# Side-chain chemistry at a nanobody interface with an MSS4 homolog

A phenylalanine on a surface loop marks the site studied here, on the guanine nucleotide exchange factor MSS4 homolog from Endopterygota. The site also includes two adjacent methionines in a short helix and several charged residues.

Target sequence: MTEEADFSEQITDGKNKSNVRCQFCNCLMLKAQEGTYNQEEVDVPLMTQKQDRTADSLNSEPLKDFWLVKDMMTFENIGFSNTVDGRKFLVCADCERGPVGYHDLSTRHCYLALKRVVHKDT

Starting nanobody (VHH): QVQLVESGGGLAQAGGSLRLSCAASGRTSSLKIMAWFRQPPGKEREFVAAGLTSDGSTYYADSVKGRFTISRDNAKNTVYLQMNSLKPEDTAVYYCAASRSLGVFRARHYAYWGQGTQVTVSS

A model of the two together, with the target as the first chain:
């Protein structure tokens, strides 16, 4: 039996109740109500520390809870990695830590992982 | 340091075309993104287009998508903005920008800026 995270307190009418911020530098990434909750299991590379980034950059974990953002210009703060298998991975543009999600090149949609960010208005 | 010099601005008629150039010089080897921003009269500077050095990916503001094309000559460290089907609302000072970081869409993520070139589109 696997435990499932419960994000129901972060969702209002299928959208993010609160602002979404970087868990390391607290910069605003996505304003409240601008993301759509989407559940789909996707392997996303593990976050790495600066001094250890090359050792574990190929390891991934399954994540399934995402804020879907259809227009990438909606983000207040987002950066992109290189393309891997038709996707770019998302990072915080201010501190460059990530991946915090992915950008699907075929649909041009962005997916921000709920587990990789914090939900707070300030 | 990096220096950016824009050229190619001027007056155009609605429906016309212009091509902007931005030459980068100095310590350019670690630049990750080159981009165009514009500042319309009385408005804040806004994103127009960007090109990523790593894989050549391009991004456009919705207002210019399909009309403007960003391209790059890596040998010359020069980025271009081909502006077709110009409209009066494209009137602005156009700025070239460059970044060593990964942020694409906000002016605050760019450390290097040109002095700007005026584009004026008359009806």
């Amino acid at each position: 039996m696997t435990e499932e995270a419960d994000f129901s307190e972060q969702i209002t009418d299928g959208k993010n109740k609160s602002n979404v911020r970087c868990q390391f530098c607290n910069c605003l990434m996505l304003k409240a109500q601008e993301g759509t909750y989407n559940q789909e299991e996707v392997d996303v590379p593990l976050m790495t520390q600066k001094q250890d980034r090359t050792a574990d950059s190929l390891n991934s974990e399954p994540l399934k809870d995402f804020w879907l953002v259809k227009d990438m210009m909606t983000f207040e703060n987002i950066g992109f990695s290189n393309t891997v298998d038709g996707r770019k991975f998302l990072v915080c543009a201010d501190c460059e830590r990530g991946p915090v999600g992915y950008h699907d090149l075929s649909t041009r949609h962005c997916y921000l992982a709920l587990k990789r960010v914090v939900h707070k208005d300030t | 340091q990096v220096q950016l010099v824009e050229s190619g601005g001027g007056l155009a008629q609605a429906g016309g075309s212009l091509r902007l150039s931005c030459a980068a010089s100095g310590r350019t080897s670690s630049l990750k993104i080159m981009a165009w921003f514009r500042q319309p009269p009385g408005k804040e500077r806004e994103f127009v287009a960007a090109g990523l050095t790593s894989d050549g990916s391009t991004y456009y503001a919705d207002s210019v998508k399909g009309r403007f094309t960003i391209s790059r000559d890596n040998a010359k460290n020069t980025v271009y903005l081909q502006m077709n089907s110009l409209k009066p609302e494209d009137t602005a000072v156009y700025y070239c920008a460059a970044s060593r970081s990964l942020g694409v869409f906000r002016a605050r993520h760019y450390a290097y800026w040109g002095q700007g070139t005026q584009v004026t589109v008359s009806s």

All structures and effects described here come from computation, and none has been measured. Numbering is sequential along each chain and follows no antibody scheme. The binder meets the target mainly through its CDR2 and CDR3 loops. Each candidate mutates the best binder so far, called the working design, and is compared with it.

## 1. Positions 101, 102 and 104

The first candidate changes serine 101 to arginine, leucine 102 to proline and valine 104 to isoleucine, all in CDR3. Ser101 grazes target Glu96, Leu102 contacts target Val91 and Glu96, and Val104 rests on target Phe80. After these mutations, the binder shows a predicted gain in affinity and becomes the working design.

Arg101 forms a salt bridge with target Glu96 and hydrogen bonds to the target backbone at Ala93 and Asp94. Pro102 makes a backbone hydrogen bond with target Phe80, which Ile104 also touches. Charge pairing and a stiffer loop may both help, but their contributions are not separated.

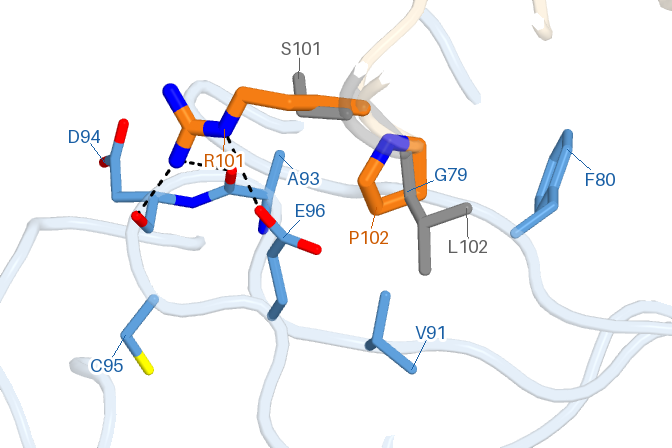
Leucine 102 to proline and serine 101 to arginine, with old side chains gray, new ones orange, and target residues including Phe80, Asp94 and Glu96 blue. Each close-up shows one of several predicted models, with close polar atoms joined by dashes; only those that persist from model to model count as bonds in the text.

## 2. Positions 57, 105 and 109

This candidate changes serine 57 to valine in CDR2, and phenylalanine 105 to proline and histidine 109 to asparagine in CDR3. Ser57 brushes target Lys88, Phe105 lies against target Met72, Met73 and Ile78, and His109 touches target Ala93 and hydrogen-bonds to Asp94. Introducing all three brings a predicted decline in binding.

Val57 reaches target Leu105, Asn109 bonds to target Asn77, and Pro105 retains only target Met73. Reduced hydrophobic coverage is one plausible cost.

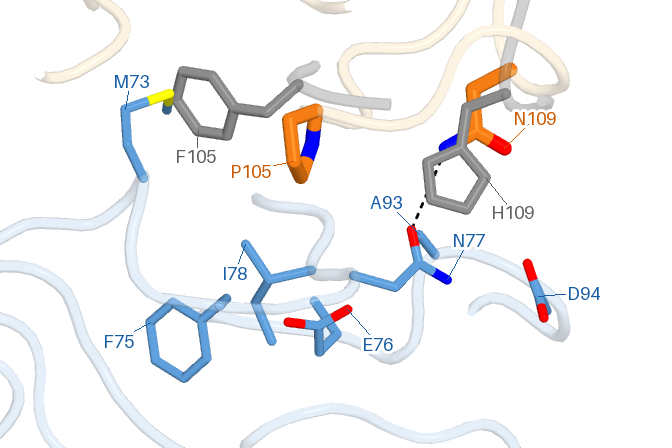
Phenylalanine 105 to proline and histidine 109 to asparagine, with target Met73, Asn77, Ile78 and Asp94.

## 3. Position 109

Histidine 109 to asparagine is next made alone, removing the ring beside target Ala93 and Asp94. With this mutation, the modelled association seems to deteriorate.

Asn109 again bonds to target Asn77, while binder Arg101 and Pro102 lose hydrogen bonds to the target backbone at Ala93 and Phe80. The histidine may help seat the rest of CDR3.

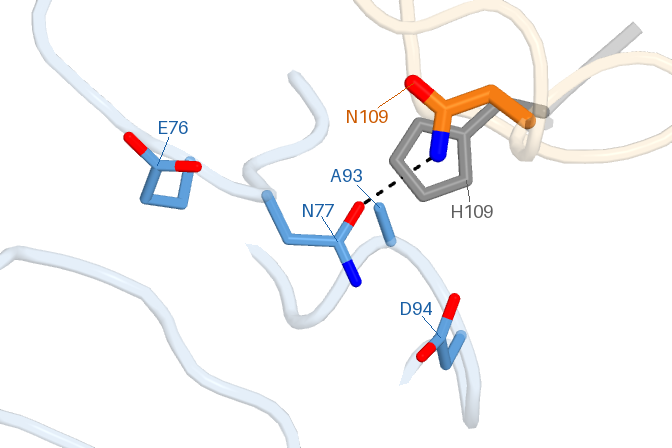
Histidine 109 to asparagine, with target Asn77, Ala93 and Asp94.

## 4. Positions 59, 103 and 105

Tyrosine 59 to leucine in CDR2 accompanies glycine 103 to leucine and phenylalanine 105 to isoleucine in CDR3. Tyr59 contacts target Met72, Phe80 and Arg108, Gly103 skims target Ile78, Gly79 and Ala93, and Phe105 covers the target's methionine pair and Ile78. Taken together, the mutations appear to disfavor predicted binding strongly.

All three new residues touch target Phe80, but binder Asp55 loses its hydrogen bond to target Thr83 and its salt bridge with Lys88. The new nonpolar contacts may not compensate for a disturbed CDR2.

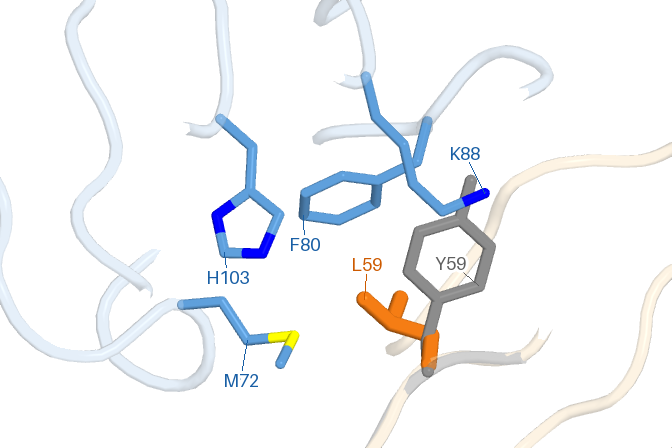
Tyrosine 59 to leucine, with the old binder laid onto the new pose beside target Met72, Phe80, Lys88 and His103.

## 5. Positions 103, 105 and 109

Glycine 103 to leucine now joins phenylalanine 105 to proline and histidine 109 to asparagine. The glycine makes little contact, whereas Phe105 meets the target's methionines and Ile78, and His109 its Ala93 and Asp94. After these mutations, the binder shows a loss in predicted affinity.

Leu103 reaches target Ala93, Pro105 keeps only target Met73, and Asn109 turns to target Asn77. Since Asn109 is unfavorable alone, the loss says little about Leu103.

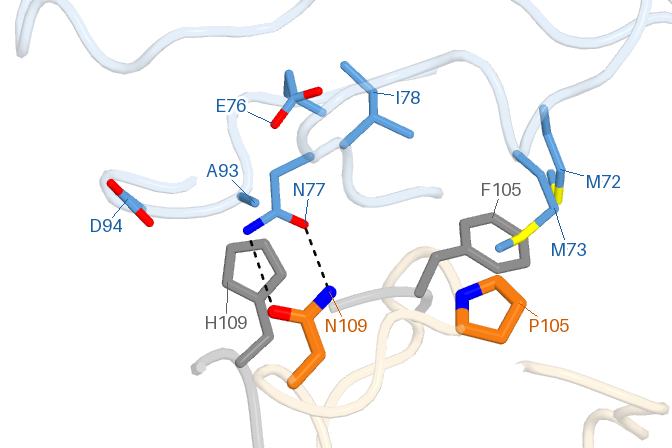
Phenylalanine 105 to proline and histidine 109 to asparagine, with target Met72, Met73, Asn77 and Asp94.

## 6. Positions 104, 105 and 106

The mutations are isoleucine 104 to aspartate, phenylalanine 105 to alanine and arginine 106 to leucine. Ile104 and Phe105 cover target Phe80, Met72, Met73 and Ile78, while Arg106 pairs with target Glu76 and bonds to the backbone of Met73 and Phe75. Introducing the set gives a steep decline in predicted binding.

The binder cannot be placed reliably, so no new contacts can be assigned. Removing hydrophobic bulk and a positive charge while adding an acid probably suits this partly nonpolar, partly acidic surface poorly.

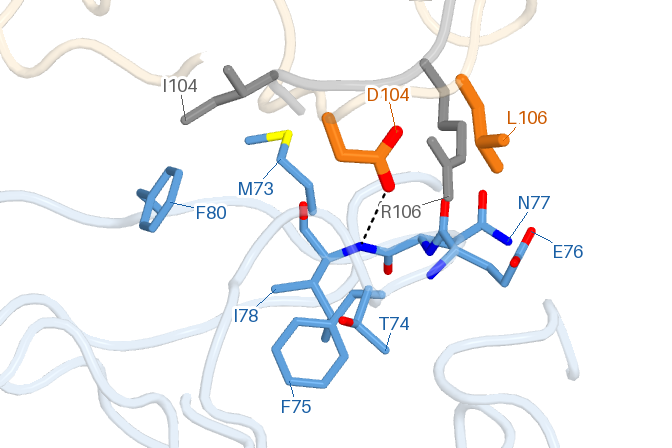
Arginine 106 to leucine and isoleucine 104 to aspartate, with target Met73, Glu76 and Phe80.

## 7. Position 109

Histidine 109 to isoleucine puts a branched hydrocarbon where the ring meets target Ala93 and Asp94. With it, the computed association seems to weaken.

Ile109 makes only glancing contact, and binder Arg101 loses its links to target Ala93 and Glu96. As with asparagine, the effect spreads along the loop, which suggests a positioning role for histidine.

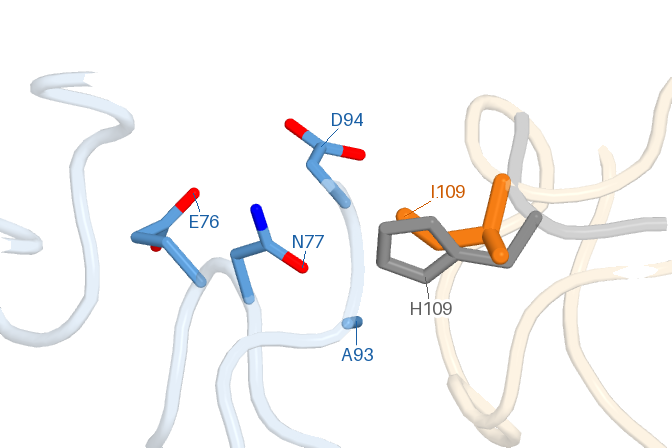
Histidine 109 to isoleucine, with target Asn77, Ala93 and Asp94.

## 8. Position 101

Arginine 101 to histidine replaces the side chain that links target Glu96 with the backbone of Ala93 and Asp94. Taken on its own, it appears to disfavor binding in the model.

His101 touches and hydrogen-bonds to target Glu96, but the salt bridge and backbone bonds disappear. Histidine, shorter and mostly neutral, probably lacks the necessary reach and charge.

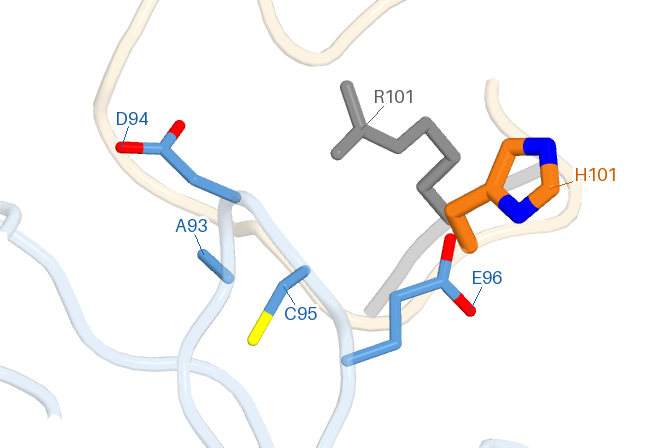
Arginine 101 to histidine, with target Ala93, Asp94 and Glu96.

## 9. Position 106

Arginine 106 to leucine, now alone, removes a partner of target Glu76 and of the backbone at Met73 and Phe75. After this mutation, the binder is expected to lose affinity.

Leu106 only brushes target Glu76 and Asn77, and binder Arg108 loses its bond to the target's Glu76 backbone. A hydrocarbon can form neither a salt bridge nor a hydrogen bond, so either loss could be responsible.

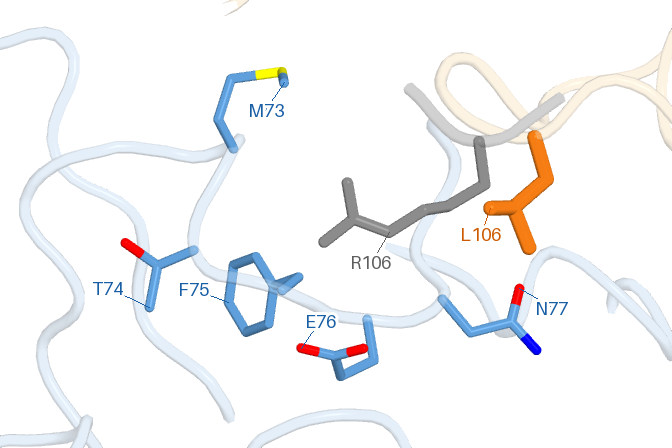
Arginine 106 to leucine, with target Met73, Phe75, Glu76 and Asn77.

## 10. Position 106

Arginine 106 to lysine offers target Glu76 and the neighboring backbone an amine in place of a guanidinium group. Introducing it produces no appreciable shift in predicted binding, and the working design keeps arginine.

Lys106 preserves the salt bridge without the backbone hydrogen bonds. Set beside leucine, this suggests that positive charge is the main requirement here.

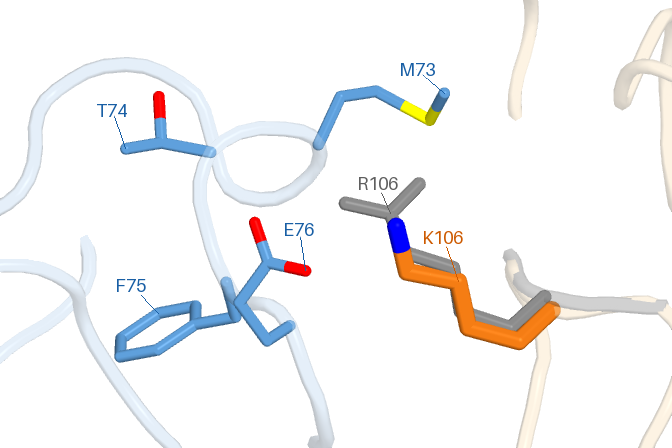
Arginine 106 to lysine, with target Met73, Phe75 and Glu76.

## 11. Position 105

Phenylalanine 105 to leucine exchanges the ring against target Met72, Met73 and Ile78 for an aliphatic group. With this mutation, the modelled association seems to hold, although the change is not carried forward.

Binder Leu105 keeps those partners and adds target Phe75. The patch apparently accepts a suitably shaped hydrophobic side chain without requiring aromaticity.

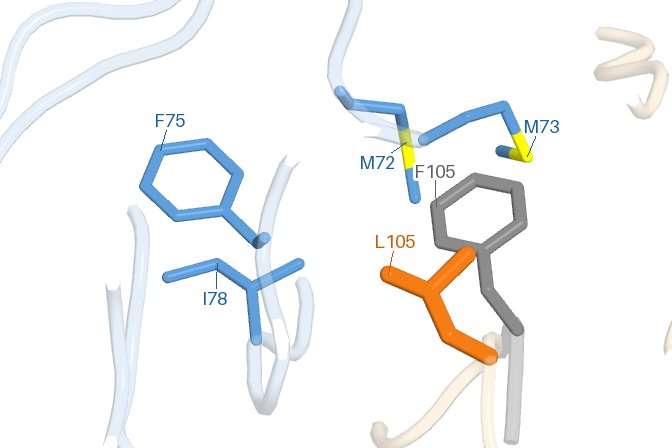
Phenylalanine 105 to leucine, with target Met72, Met73, Phe75 and Ile78.

## 12. Positions 101, 104 and 105

This candidate combines arginine 101 to tyrosine, isoleucine 104 to phenylalanine and phenylalanine 105 to leucine. The original residues engage the target around Glu96, Phe80 and the methionine pair, respectively. As a group, the mutations appear to disfavor predicted binding.

Tyr101 scarcely reaches target Glu96, Phe104 contacts target Met72 and Phe80, and binder Leu105 meets target Met73 and Phe75. Losing Arg101 is a likely cause, given the histidine result, though Phe104 may contribute.

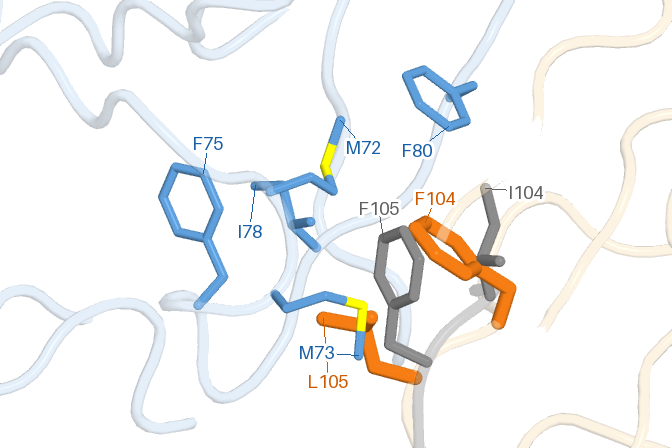
Phenylalanine 105 to leucine and isoleucine 104 to phenylalanine, with target Met72, Met73, Phe75 and Phe80.

## 13. Position 52

Leucine 52 to phenylalanine alters a CDR2 residue in marginal contact with target Phe80 and Lys88. After this mutation, the binder shows a predicted gain in affinity and becomes the working design.

Phe52 lies against both residues, probably filling space that leucine leaves open, and binder Tyr59 gains a hydrogen bond to target His103. Binder Arg108 and His109 lose their polar links to target Asp94, so those links seem dispensable.

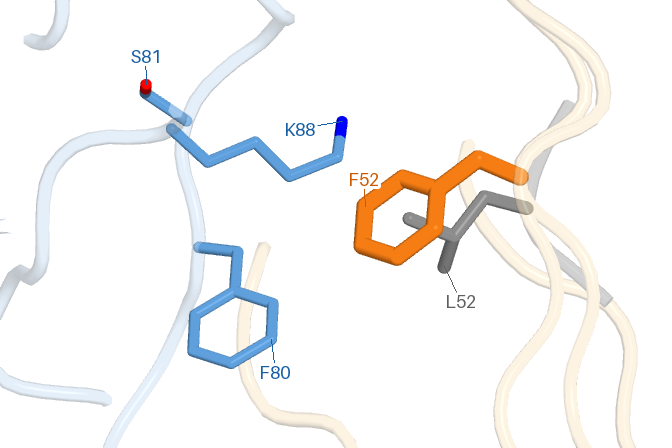
Leucine 52 to phenylalanine, with target Phe80, Ser81 and Lys88.

## 14. Positions 100, 103 and 110

The CDR3 mutations here are arginine 100 to glutamate, glycine 103 to leucine and tyrosine 110 to phenylalanine. Arg100 and Tyr110 have no persistent target partner, and Gly103 only skims target Ile78, Gly79 and Ala93. Introducing them gives a large improvement in predicted binding, and all three enter the working design.

Leu103 rests on target Ala93, while Glu100 and Phe110 still lack stable contacts. Binder Ile104 gains target Met72, Met73 and Asn77, as Pro102 leaves target Gly79 and Val91. The loop may settle more closely onto the methionines, but no single mutation can be credited.

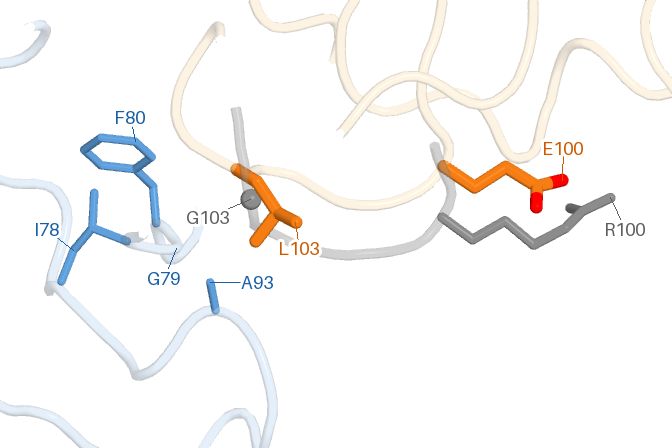
Glycine 103 to leucine and arginine 100 to glutamate, with target Ile78, Gly79, Phe80 and Ala93.

## 15. Positions 54, 106 and 108

Serine 54 to tryptophan in CDR2 accompanies arginine 106 to tryptophan and arginine 108 to histidine in CDR3. Ser54 grazes target Asn82 and Lys88, while both arginines pair with target Glu76 and bond to the nearby backbone. With these mutations, the modelled association seems to deteriorate sharply.

Trp54 makes little contact, Trp106 leans on target Glu76, and His108 has no lasting partner. Leaving that glutamate without its countercharges is the likely cost.

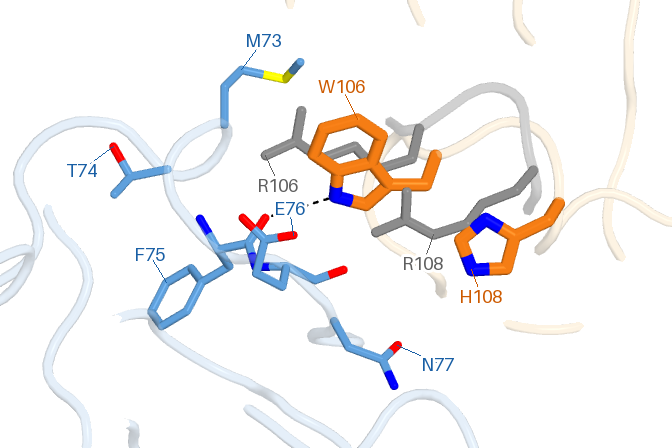
Arginine 106 to tryptophan and arginine 108 to histidine, with target Phe75, Glu76 and Asn77.

## 16. Positions 52, 102 and 103

This candidate changes phenylalanine 52 to leucine, proline 102 to leucine and leucine 103 to histidine. Phe52 contacts target Phe80 and Lys88, Pro102 bonds to the target's Phe80 backbone, and Leu103 touches target Ala93. Taken together, the mutations appear to disfavor computed binding strongly.

Leu102 keeps the backbone bond, but Leu52 disengages and binder His103 makes only light contact. Binder Asp55 also loses target Thr83 and Lys88, suggesting a poorer fit for both loops.

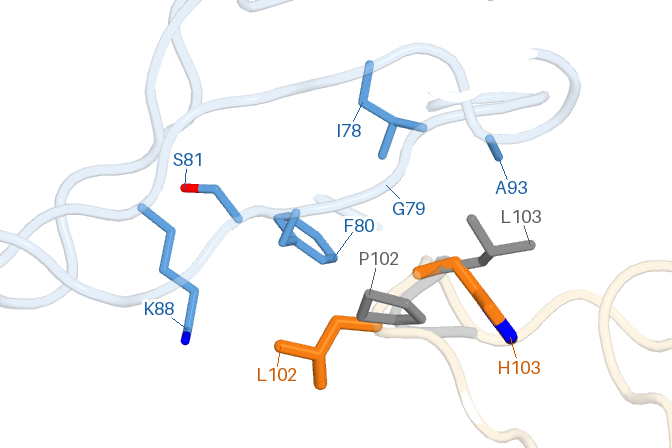
Proline 102 to leucine and leucine 103 to histidine, with target Ile78, Phe80 and Ala93.

## 17. Positions 102, 103 and 106

The mutations are proline 102 to serine, leucine 103 to methionine and arginine 106 to asparagine. The old residues' target partners include the Phe80 backbone, Ala93 and Glu76, respectively. After these changes, the binder shows a large loss in predicted affinity.

Ser102 and Met103 preserve their predecessors' contacts, but Asn106 hardly reaches target Glu76, and binder Ile104 loses target Met73 and Asn77. The missing charge fits the other results at position 106, and a more flexible loop may add to the cost.

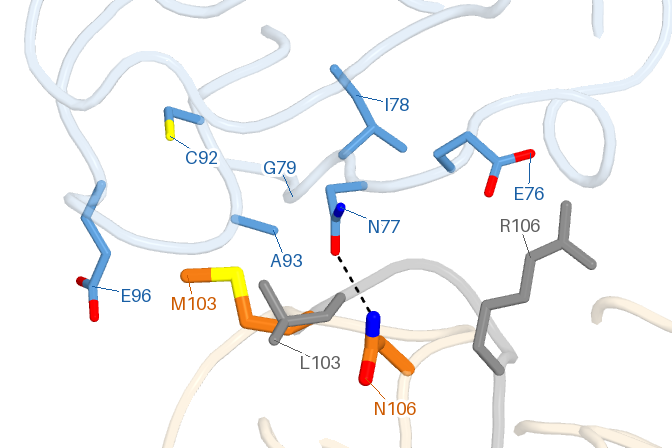
Leucine 103 to methionine and arginine 106 to asparagine, with target Glu76, Asn77 and Ala93.

## What the predictions favor

Candidate 14 is the best design overall and is predicted to bind far better than the starting nanobody. It carries Arg101, Pro102 and Ile104 from candidate 1, Phe52 from candidate 13, and its own Glu100, Leu103 and Phe110.

Final sequence: QVQLVESGGGLAQAGGSLRLSCAASGRTSSLKIMAWFRQPPGKEREFVAAGFTSDGSTYYADSVKGRFTISRDNAKNTVYLQMNSLKPEDTAVYYCAASERPLIFRARHFAYWGQGTQVTVSS

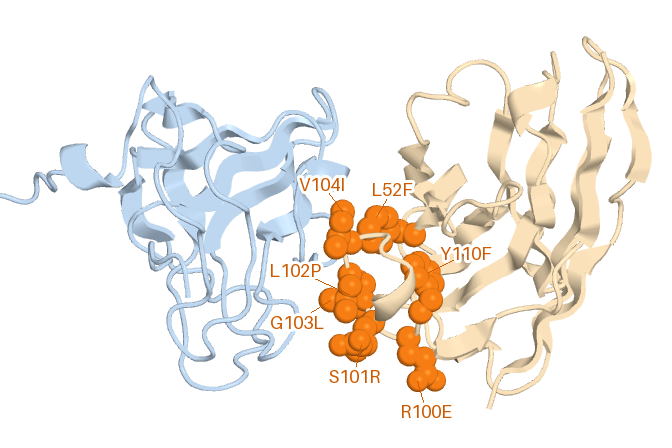
The final complex, with the target pale blue, the binder pale orange and the side chains that differ from the start as orange spheres.

The predictions favor a hydrophobic center over target Phe80, Met72, Met73 and Ile78. On the binder, this means phenylalanine over leucine at 52, together with isoleucine at 104 and a substantial nonpolar residue at 105, where phenylalanine and leucine perform alike. Binder Pro102 pairs with the target backbone and Leu103 covers target Ala93, although they, like Glu100, Ile104 and Phe110, are supported only in combination.

Around that center, the predictions favor complementary charge. The binder does best with arginine at 101, which can reach target Glu96, and with arginine or lysine at 106 for target Glu76, a partner it shares with binder Arg108. Histidine is preferred at 109. In CDR2, Tyr59 meets target Met72 and His103, and Asp55 holds target Thr83 and Lys88, links that vanish in some of the poorest candidates.

The clearest binder substitutions to avoid are histidine at 101, leucine at 106, and asparagine or isoleucine at 109. Other uncharged residues at 106, proline or alanine at 105, and aspartate at 104 also look unfavorable, although that evidence comes only from combined mutations.